Researcher: The target is a cold-shock protein from Candidatus Fukatsuia, with this sequence: MKGSVKWFDEKKGFGFITPGDGSHDALVCSADIVTDGFKILNEGQIVEYDVEEGAKGPVAKNVRST

The starting binder is an antibody Fv, with heavy (HC) and light (LC) chains: VH: QVQLVQSGAEVKKPGASVKVSCKASGYTGTAWSMHWVRQAPGQGLEWMGEILIGYGMTNYNEKFNTRVTMTRDTSTSTVYMELSSLRSEDTAVYYCVLRKYGNPDTAEVYWGQGTTVTVSS VL: DIQLTQSPSFLSASVGDRVTITCSASTSLSYLEWYQQKPGKAPKLLIYTISKLQSGVPSRFSGSGSGTEFTLTISSLQPEDFATYYCHQDEGLPWTFGQGTKLEIK

Predicted complex (target, then binder):
């Protein structure tokens, strides 16, 4: 699934992704970011990810820049 | 001109509940959280929890166990903090604190005027 | 929980003095704030991200530090600076505050 980072807070280690298909925003945690560098994301960054349903809504897994 | 306006002072008996409101205006976007911080007379500041305004997700300080509940009404731009099973040690000024996420280079933080809650038998 | 310990808890000083308040954290922090609070008022943010001056705050206020040790300095104390000062961390939950430093006129 593709989407854009709505915001990410590097202090808290989480943020939200707006899905490209218009579905509900997905929570992203720093632990689920796939990168060689710091596990952070930037507002507007285009990402690809897998979606899972969590207790508080959709959660993004295996989040990577495209 | 972000403005936070809290509900008025409350006097409660032990065992009751209190629900404090905080109406927030003048901010834009969805990357905001409302925090609640209380201060007992002559004491320091104690964080109670937060609600992510755009998403309704909450994080509570474990010290309050399940006594605290935070909710939002997006149609009125109002956040509520409810504290149940009140004790005399819950006597404090309760502040709402609006804080923006996702931008560590700026300090977008705004405090409400405070709501005095007095718990006495 | 991240513990913040301020020193001193109480400080008596004169107008024109240089004042330093310290905050020691139980873990290394990259983000730390300083608040000023006057009686009956909400806290006012002075310094964010250790050393960045909040808009509208006089330049006599400065913050410094790294790791676990942080300071707030007032270079020349003014009458309006008599207040209680708190260090604050928002890097982890729960938010935590130092116990406060009450700065009084000598």
């Amino acid at each position: 699934m593709k989407g854009s980072v709505k915001w990410f807070d590097e202090k808290k280690g989480f943020g939200f992704i707006t899905p490209g298909d218009g579905s509900h925003d997905a929570l992203v945690c720093s632990a689920d970011i796939v990168t060689d560098g710091f596990k952070i994301l930037n507002e507007g960054q285009i990402v690809e990810y897998d979606v899972e349903e969590g207790a508080k809504g959709p959660v993004a897994k295996n989040v990577r820049s495209t | 001109q972000v403005q936070l306006v809290q509900s008025g002072a409350e006097v409660k008996k032990p065992g009751a509940s209190v629900k404090v409101s905080c109406k927030a205006s003048g901010y834009t976007g969805t990357a905001w959280s409302m925090h609640w911080v209380r201060q007992a007379p002559g004491q320091g500041l104690e964080w109670m929890g937060e609600i992510l305004i755009g998403y309704g997700m909450t994080n509570y300080n474990e010290k309050f166990n399940t006594r605290v509940t935070m909710t939002r009404d997006t149609s009125t731009s109002t956040v509520y903090m409810e504290l149940s099973s009140l004790r005399s040690e819950d006597t404090a000024v309760y502040y709402c604190v609006l804080r923006k996420y996702g931008n560590p280079d700026t300090a977008e933080v705004y405090w409400g005027q405070g709501t005095t809650v007095t718990v006495s038998s | 929980d991240i513990q913040l310990t301020q020193s001193p808890s109480f400080l008596s000083a004169s107008v024109g003095d240089r004042v330093t308040i310290t905050c020691s954290a139980s873990t290394s922090l990259s983000y730390l704030e300083w608040y000023q609070q006057k009686p009956g008022k909400a806290p006012k943010l002075l310094i964010y991200t250790i050393s960045k001056l909040q808009s509208g705050v006089p330049s006599r206020f400065s913050g410094s530090g790294s790791g676990t040790e942080f300071t707030l300095t007032i270079s020349s104390l003014q009458p309006e600076d008599f207040a209680t000062y708190y260090c604050h961390q928002d890097e982890g939950l729960p938010w935590t505050f130092g116990q406060g430093t009450k700065l009084e006129i000598k």

Where do they meet?

Modeller: The site spans the target's strand residues K6, W7, F8, D9, F14, F16 and L27, and its loop residues E10, K11, K12, D25 and K56, so an aromatic patch lies beside a run of charges. Binder positions carry HC or LC, and numbering is sequential along each chain. All structures and effects on binding here are computed, not measured.

Researcher: What does the replacement HC Y55F do in CDR-H2?

Modeller: The tyrosine lies against target W7, F16 and D25 and hydrogen bonds to D25. With phenylalanine, predicted binding is weaker. The variant has no reliable pose, but losing the hydroxyl that bonds to D25 is a plausible cause.

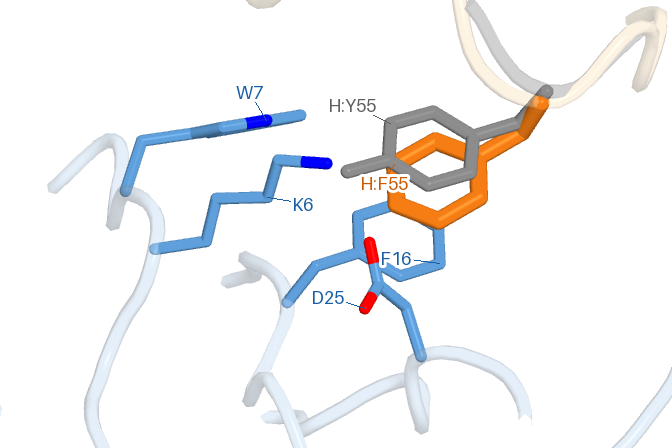
HC Y55F is overlaid on the earlier pose, with the old side chain gray, the new one orange, and target K6, W7, F16 and D25 blue. The close-ups each come from a single predicted structure, whose polar contacts are dashed; the text follows the consensus of the predictions, so the two can differ.

Researcher: And HC G102D/LC Y31R?

Modeller: HC G102, in CDR-H3, makes a backbone hydrogen bond to target D9. LC Y31, in CDR-L1, hydrogen bonds to target E10 and rests on K11. The predicted effect is negative. The new geometry is uncertain, and this pair alone cannot show which replacement is responsible.

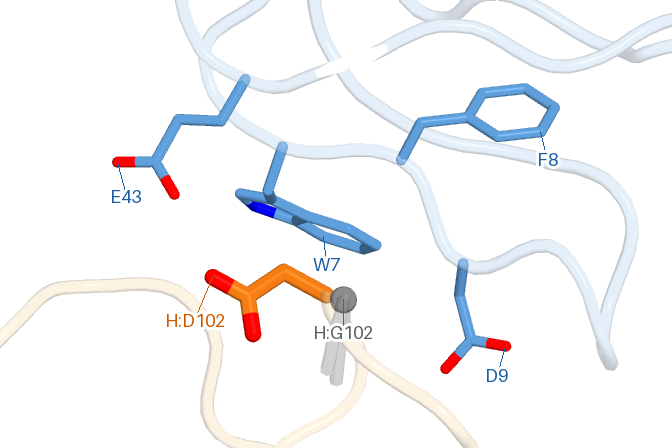
HC G102D is laid onto the earlier pose near target W7, F8, D9 and E43.

Researcher: What about LC Y31R alone?

Modeller: Only the tyrosine touching target E10 and K11 changes, and the variant is less likely to bind, by the model. Its contacts are unresolved. In this setting, arginine may sacrifice the E10 hydrogen bond while adding positive charge near target K11, which already has HC R99 close by.

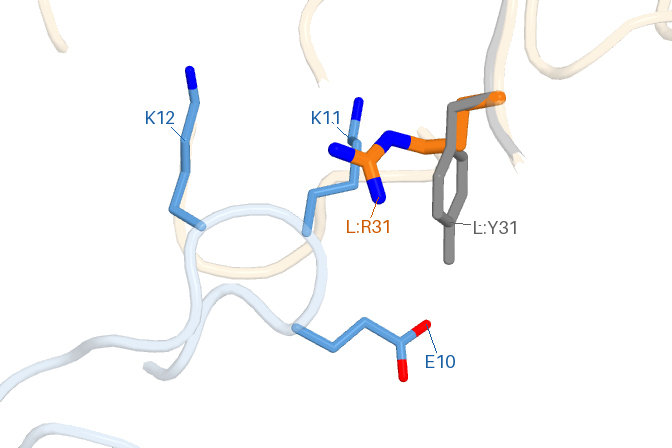
LC Y31R is superimposed on the earlier pose beside target E10, K11 and K12.

Researcher: How does HC A31F fare in CDR-H1?

Modeller: The alanine sits against target W7. Predicted binding is weaker with phenylalanine. No dependable structure emerges, though a ring may be too large for a space that suits a methyl group.

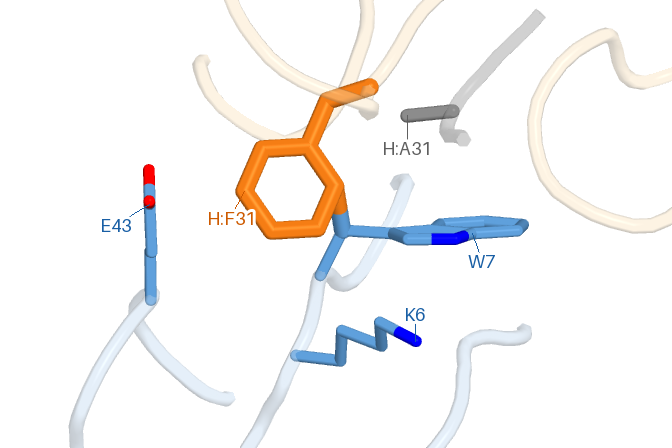
HC A31F is shown with target K6, W7 and E43.

Researcher: What happens with HC G102N?

Modeller: This replaces the glycine whose backbone bonds to target D9, and the predicted effect is negative. The asparagine cannot be placed with confidence. Glycine permits tight approaches and unusual backbone angles, either of which this loop may need.

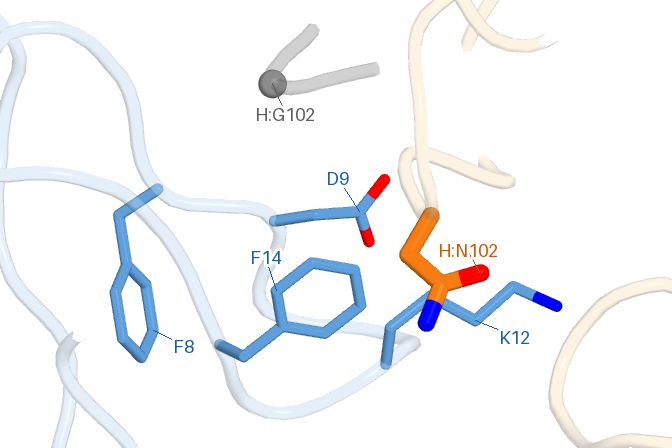
HC G102N is overlaid on the earlier pose with target F8, D9, K12 and F14.

Researcher: And HC G102L/LC L93R?

Modeller: Along with the glycine at target D9, this changes a CDR-L3 leucine that only grazes target K12. By the model, the variant is less likely to bind. Its arrangement is unclear, so crowding near D9 and repulsion from K12 both remain possible.

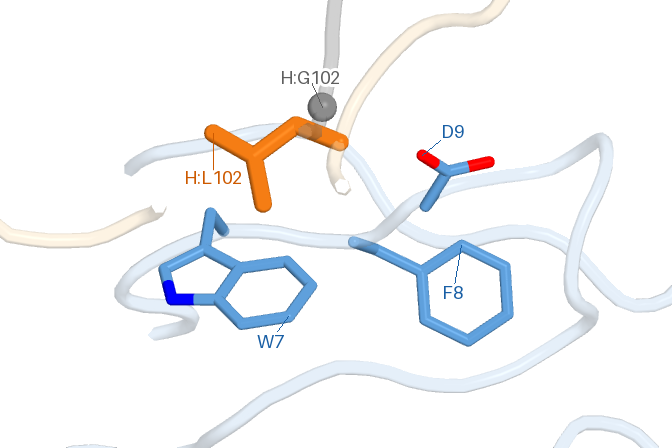
HC G102L is set on the earlier pose beside target W7, F8 and D9.

Researcher: What comes of HC P104R/LC D90V?

Modeller: The CDR-H3 proline rests on target E10. The CDR-L3 aspartate lies against target K11, forms a salt bridge with it, and makes a backbone hydrogen bond to K12. Predicted binding is weaker. With no trustworthy pose, I can only infer that removing an acid and adding a base suits these lysines poorly.

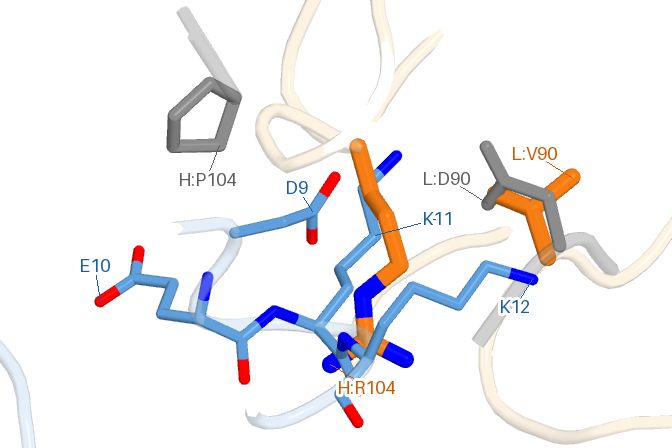
HC P104R/LC D90V is overlaid on the earlier pose with target D9, E10, K11 and K12.

Researcher: What does LC G92Y do?

Modeller: This CDR-L3 glycine just brushes target K12. Tyrosine has a negative predicted effect. The variant has no settled pose, and such a marginal original contact does not explain the result.

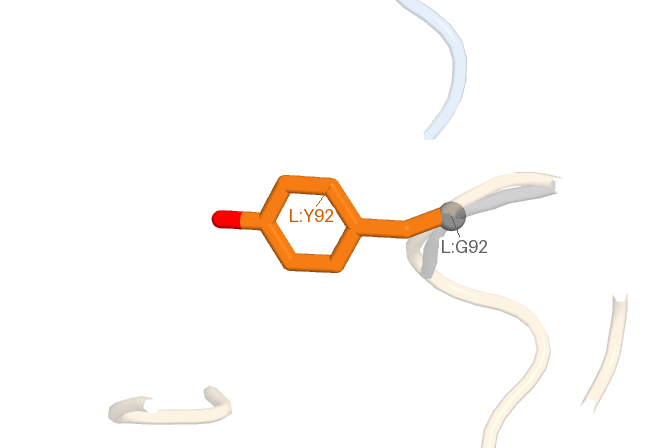
LC G92Y is laid onto the earlier pose, with no target residue near enough to draw.

Researcher: How about HC Y101W in CDR-H3?

Modeller: The tyrosine nestles against target W7, D9 and K12. With tryptophan, the design is less likely to bind, by the model. The new contacts are uncertain, but the larger double ring may not fit among those residues.

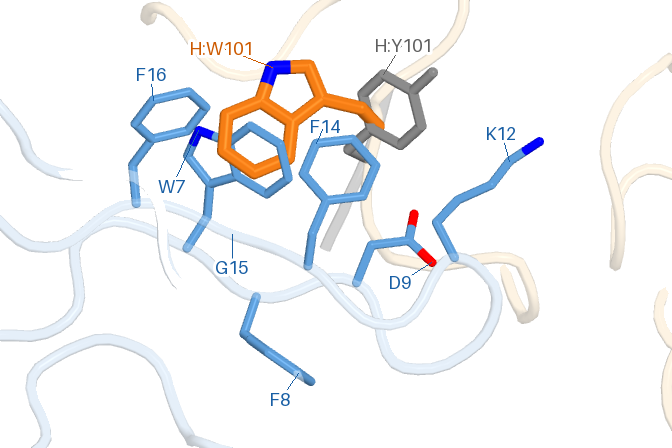
HC Y101W is superimposed on the earlier pose among target residues including W7, D9, K12 and F14.

Researcher: And LC D90S?

Modeller: It replaces the aspartate that pairs with target K11 and has a backbone bond to K12. Predicted binding is weaker. Although the pose is unreliable, serine cannot form a salt bridge, which suggests that negative charge near K11 matters here.

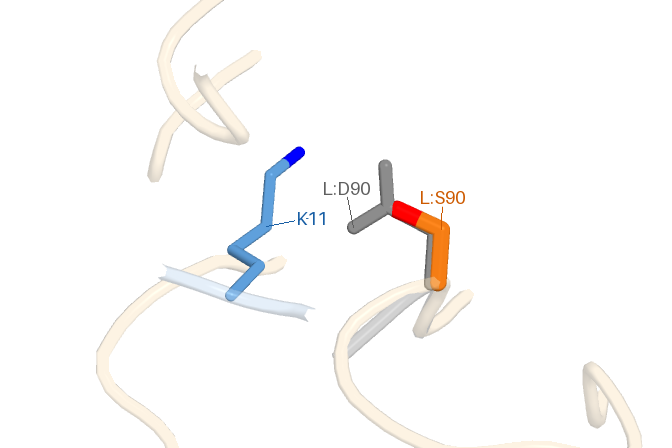
LC D90S is set on the earlier pose next to target K11.

Researcher: What is the effect of HC L52V?

Modeller: This CDR-H2 leucine contacts target W7 and F14. The predicted effect is negative. Valine's placement is in doubt, but being shorter and branched nearer the backbone, it probably reaches those rings less well.

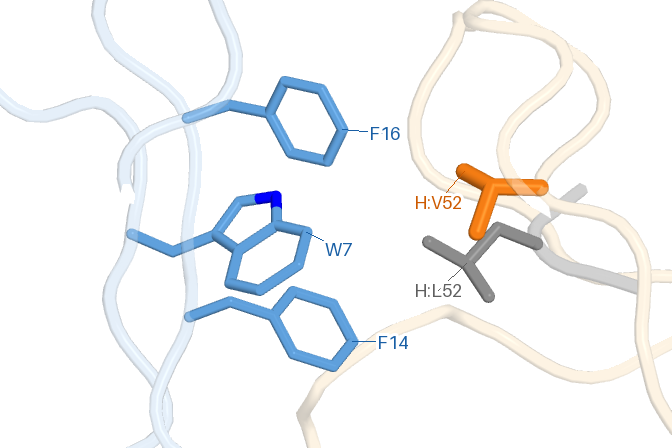
HC L52V appears with target W7, F14 and F16.

Researcher: What about HC G102R?

Modeller: Arginine takes the place of the glycine bonded to target D9, and predicted binding is weaker. No clear pose results. Even a charge complementary to D9 does not help, so, taken with HC G102N, this points to limited room or a need for glycine's flexibility.

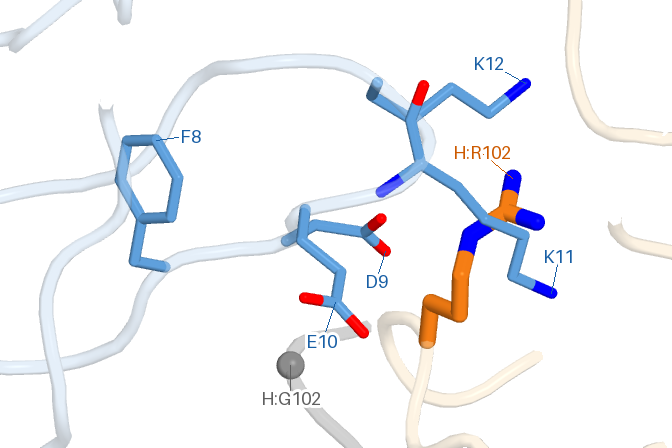
HC G102R is overlaid on the earlier pose along target F8 through K12.

Researcher: How does HC Y55R turn out?

Modeller: The tyrosine touches target W7 and F16 and bonds to D25. The variant is less likely to bind, by the model. Arginine could in principle pair with D25, but no credible structure shows it. Both replacements here suggest that the position wants a ring and a hydroxyl together.

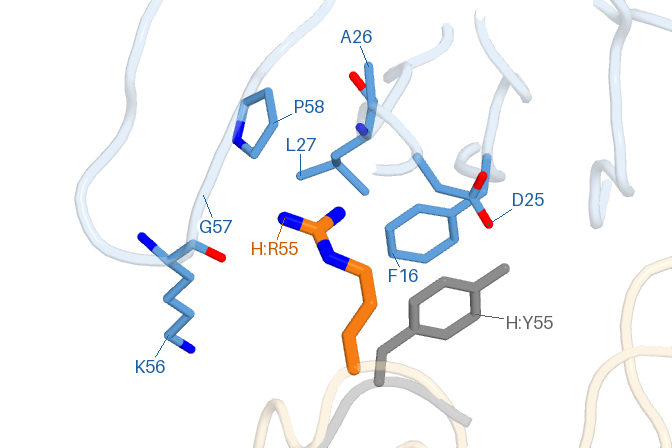
HC Y55R is laid onto the earlier pose near target residues including F16, D25, L27 and K56.

Researcher: And LC Y31H?

Modeller: Histidine replaces the tyrosine that bonds to target E10 and leans on K11. The predicted effect is negative. Its contacts cannot be assigned, though the shorter side chain may fail to reach E10.

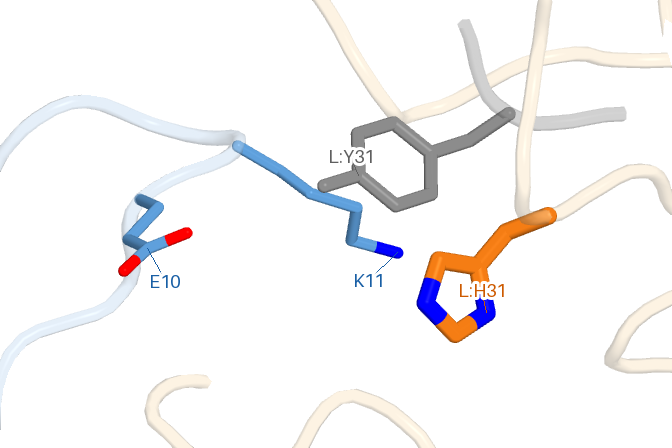
LC Y31H is shown beside target E10 and K11.

Researcher: What does HC Y101L do?

Modeller: In the starting design, still the best design so far, this tyrosine contacts target W7, D9 and K12. Predicted binding is stronger with leucine, and the replacement is carried forward.

Leucine keeps the contacts with W7 and K12 but not D9. Elsewhere, HC T30 gains a hydrogen bond to target K6, and HC E50 a salt bridge with target K12. HC P104 leaves target E10, and LC D90 loses its backbone bond to K12. Given the tryptophan result, a smaller hydrophobic side chain may let the surfaces settle together more comfortably.

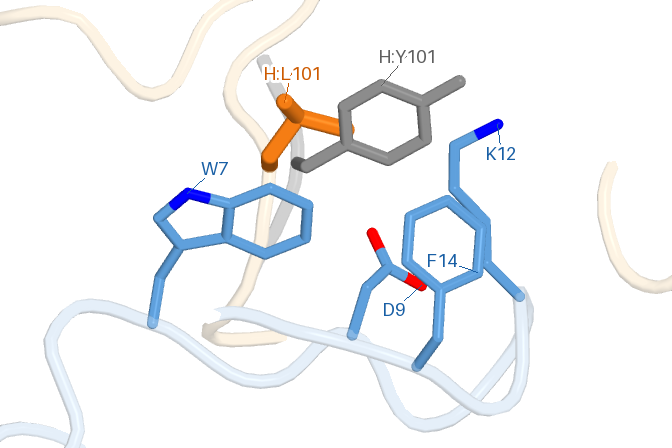
HC Y101L appears among target W7, D9, K12 and F14.

Researcher: On that background, what about HC R99E?

Modeller: This CDR-H3 arginine holds a positive charge close to target K11. With glutamate the predicted effect is positive, making this the best design so far.

The glutamate forms salt bridges with target K11 and K12, so turning repulsion into attraction is the likely reason. HC M57 also gains contact with target K56, while HC N103 meets target D9 and hydrogen bonds to E10. The recently gained HC T30 and HC E50 interactions disappear, as does the contact of HC L52 with target W7.

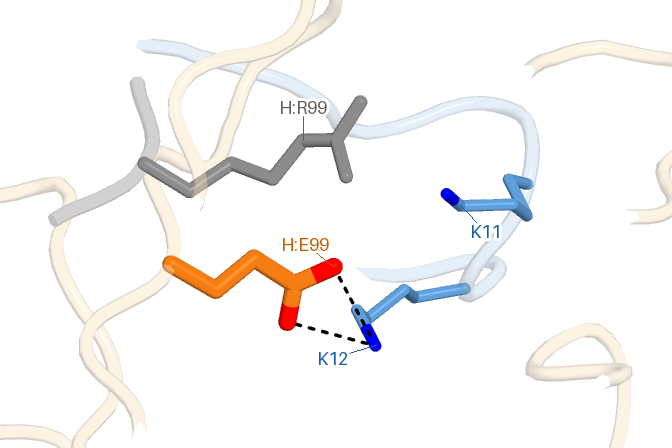
HC R99E is shown with target K11 and K12.

Researcher: What happens on adding LC Y31R/P94S?

Modeller: In the best design so far, LC Y31 rests on target K11 with no bond to E10, and LC P94, in CDR-L3, has no persistent target contact. The variant is more likely to bind, by the model, and both replacements are kept.

The arginine lies against K11 despite their like charges, and the serine makes no lasting contact. HC T30 gains a hydrogen bond to target W7, HC E50 regains target K12, and HC L52 returns to W7. HC Y55 loses W7, and LC D90 loses its salt bridge with K11.

These contacts do not clearly explain the gain. Arginine may cost less now that HC E99 is near K11 and there is no tyrosine bond to E10 to lose, or serine may relax CDR-L3. Neither replacement is isolated on this background, so neither gets the credit.

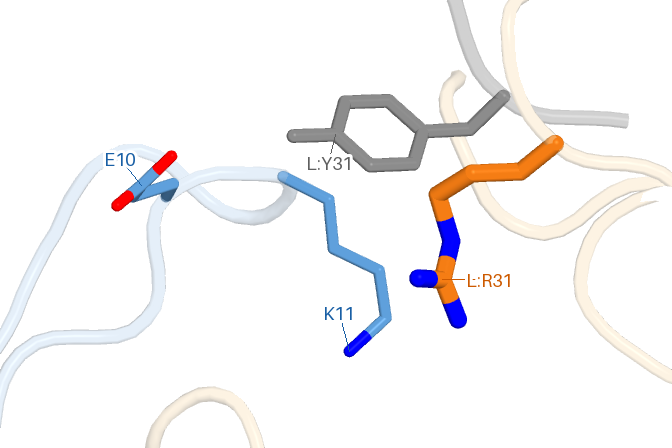
LC Y31R appears beside target E10 and K11.

Researcher: Which design is best overall?

Modeller: The one with HC R99E/Y101L and LC Y31R/P94S. Its predicted binding is far stronger than the starting design's, and its interface is modelled with confidence. Its sequence is: VH: QVQLVQSGAEVKKPGASVKVSCKASGYTGTAWSMHWVRQAPGQGLEWMGEILIGYGMTNYNEKFNTRVTMTRDTSTSTVYMELSSLRSEDTAVYYCVLEKLGNPDTAEVYWGQGTTVTVSS VL: DIQLTQSPSFLSASVGDRVTITCSASTSLSRLEWYQQKPGKAPKLLIYTISKLQSGVPSRFSGSGSGTEFTLTISSLQPEDFATYYCHQDEGLSWTFGQGTKLEIK

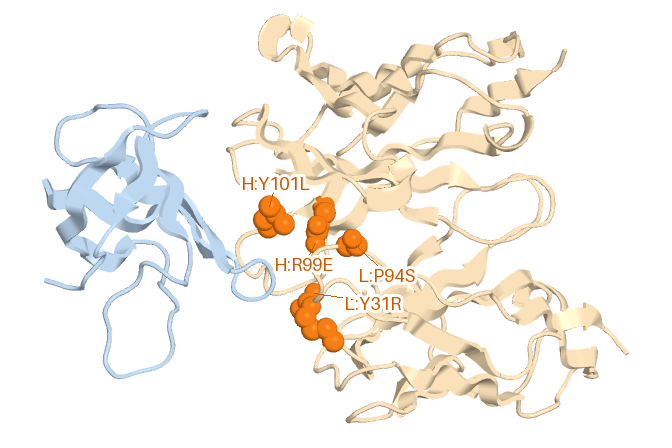
The whole final complex shows the target in pale blue, the binder in pale orange, and side chains that differ from the start as orange spheres.

Researcher: So what does this target want from a binder?

Modeller: The predictions favor well-fitted hydrophobic side chains over the target's aromatic patch: small HC A31 on W7, HC L52 across W7, F14 and F16, HC M57 on F16 and K56, and HC L101 against W7, D9 and K12. HC Y55 supplies a ring for target F16 and a hydrogen bond to D25.

At target K11 and K12 they favor acids, above all HC E99, with HC E50 pairing with K12 and LC D90 beside K11. Hydrogen bonds hold the neighboring stretch, from the backbone of HC G102 to target D9, from HC N103 to target F8 and E10, and from HC T30 to target W7.

They disfavor large rings at HC positions 31 and 101, shortening HC L52, replacing HC G102 or HC Y55, and removing the acid at LC D90. Positive charge near the target's lysines calls for caution: LC R31 appears in a favored design only alongside the other retained replacements, so its predicted value seems to depend on its surroundings.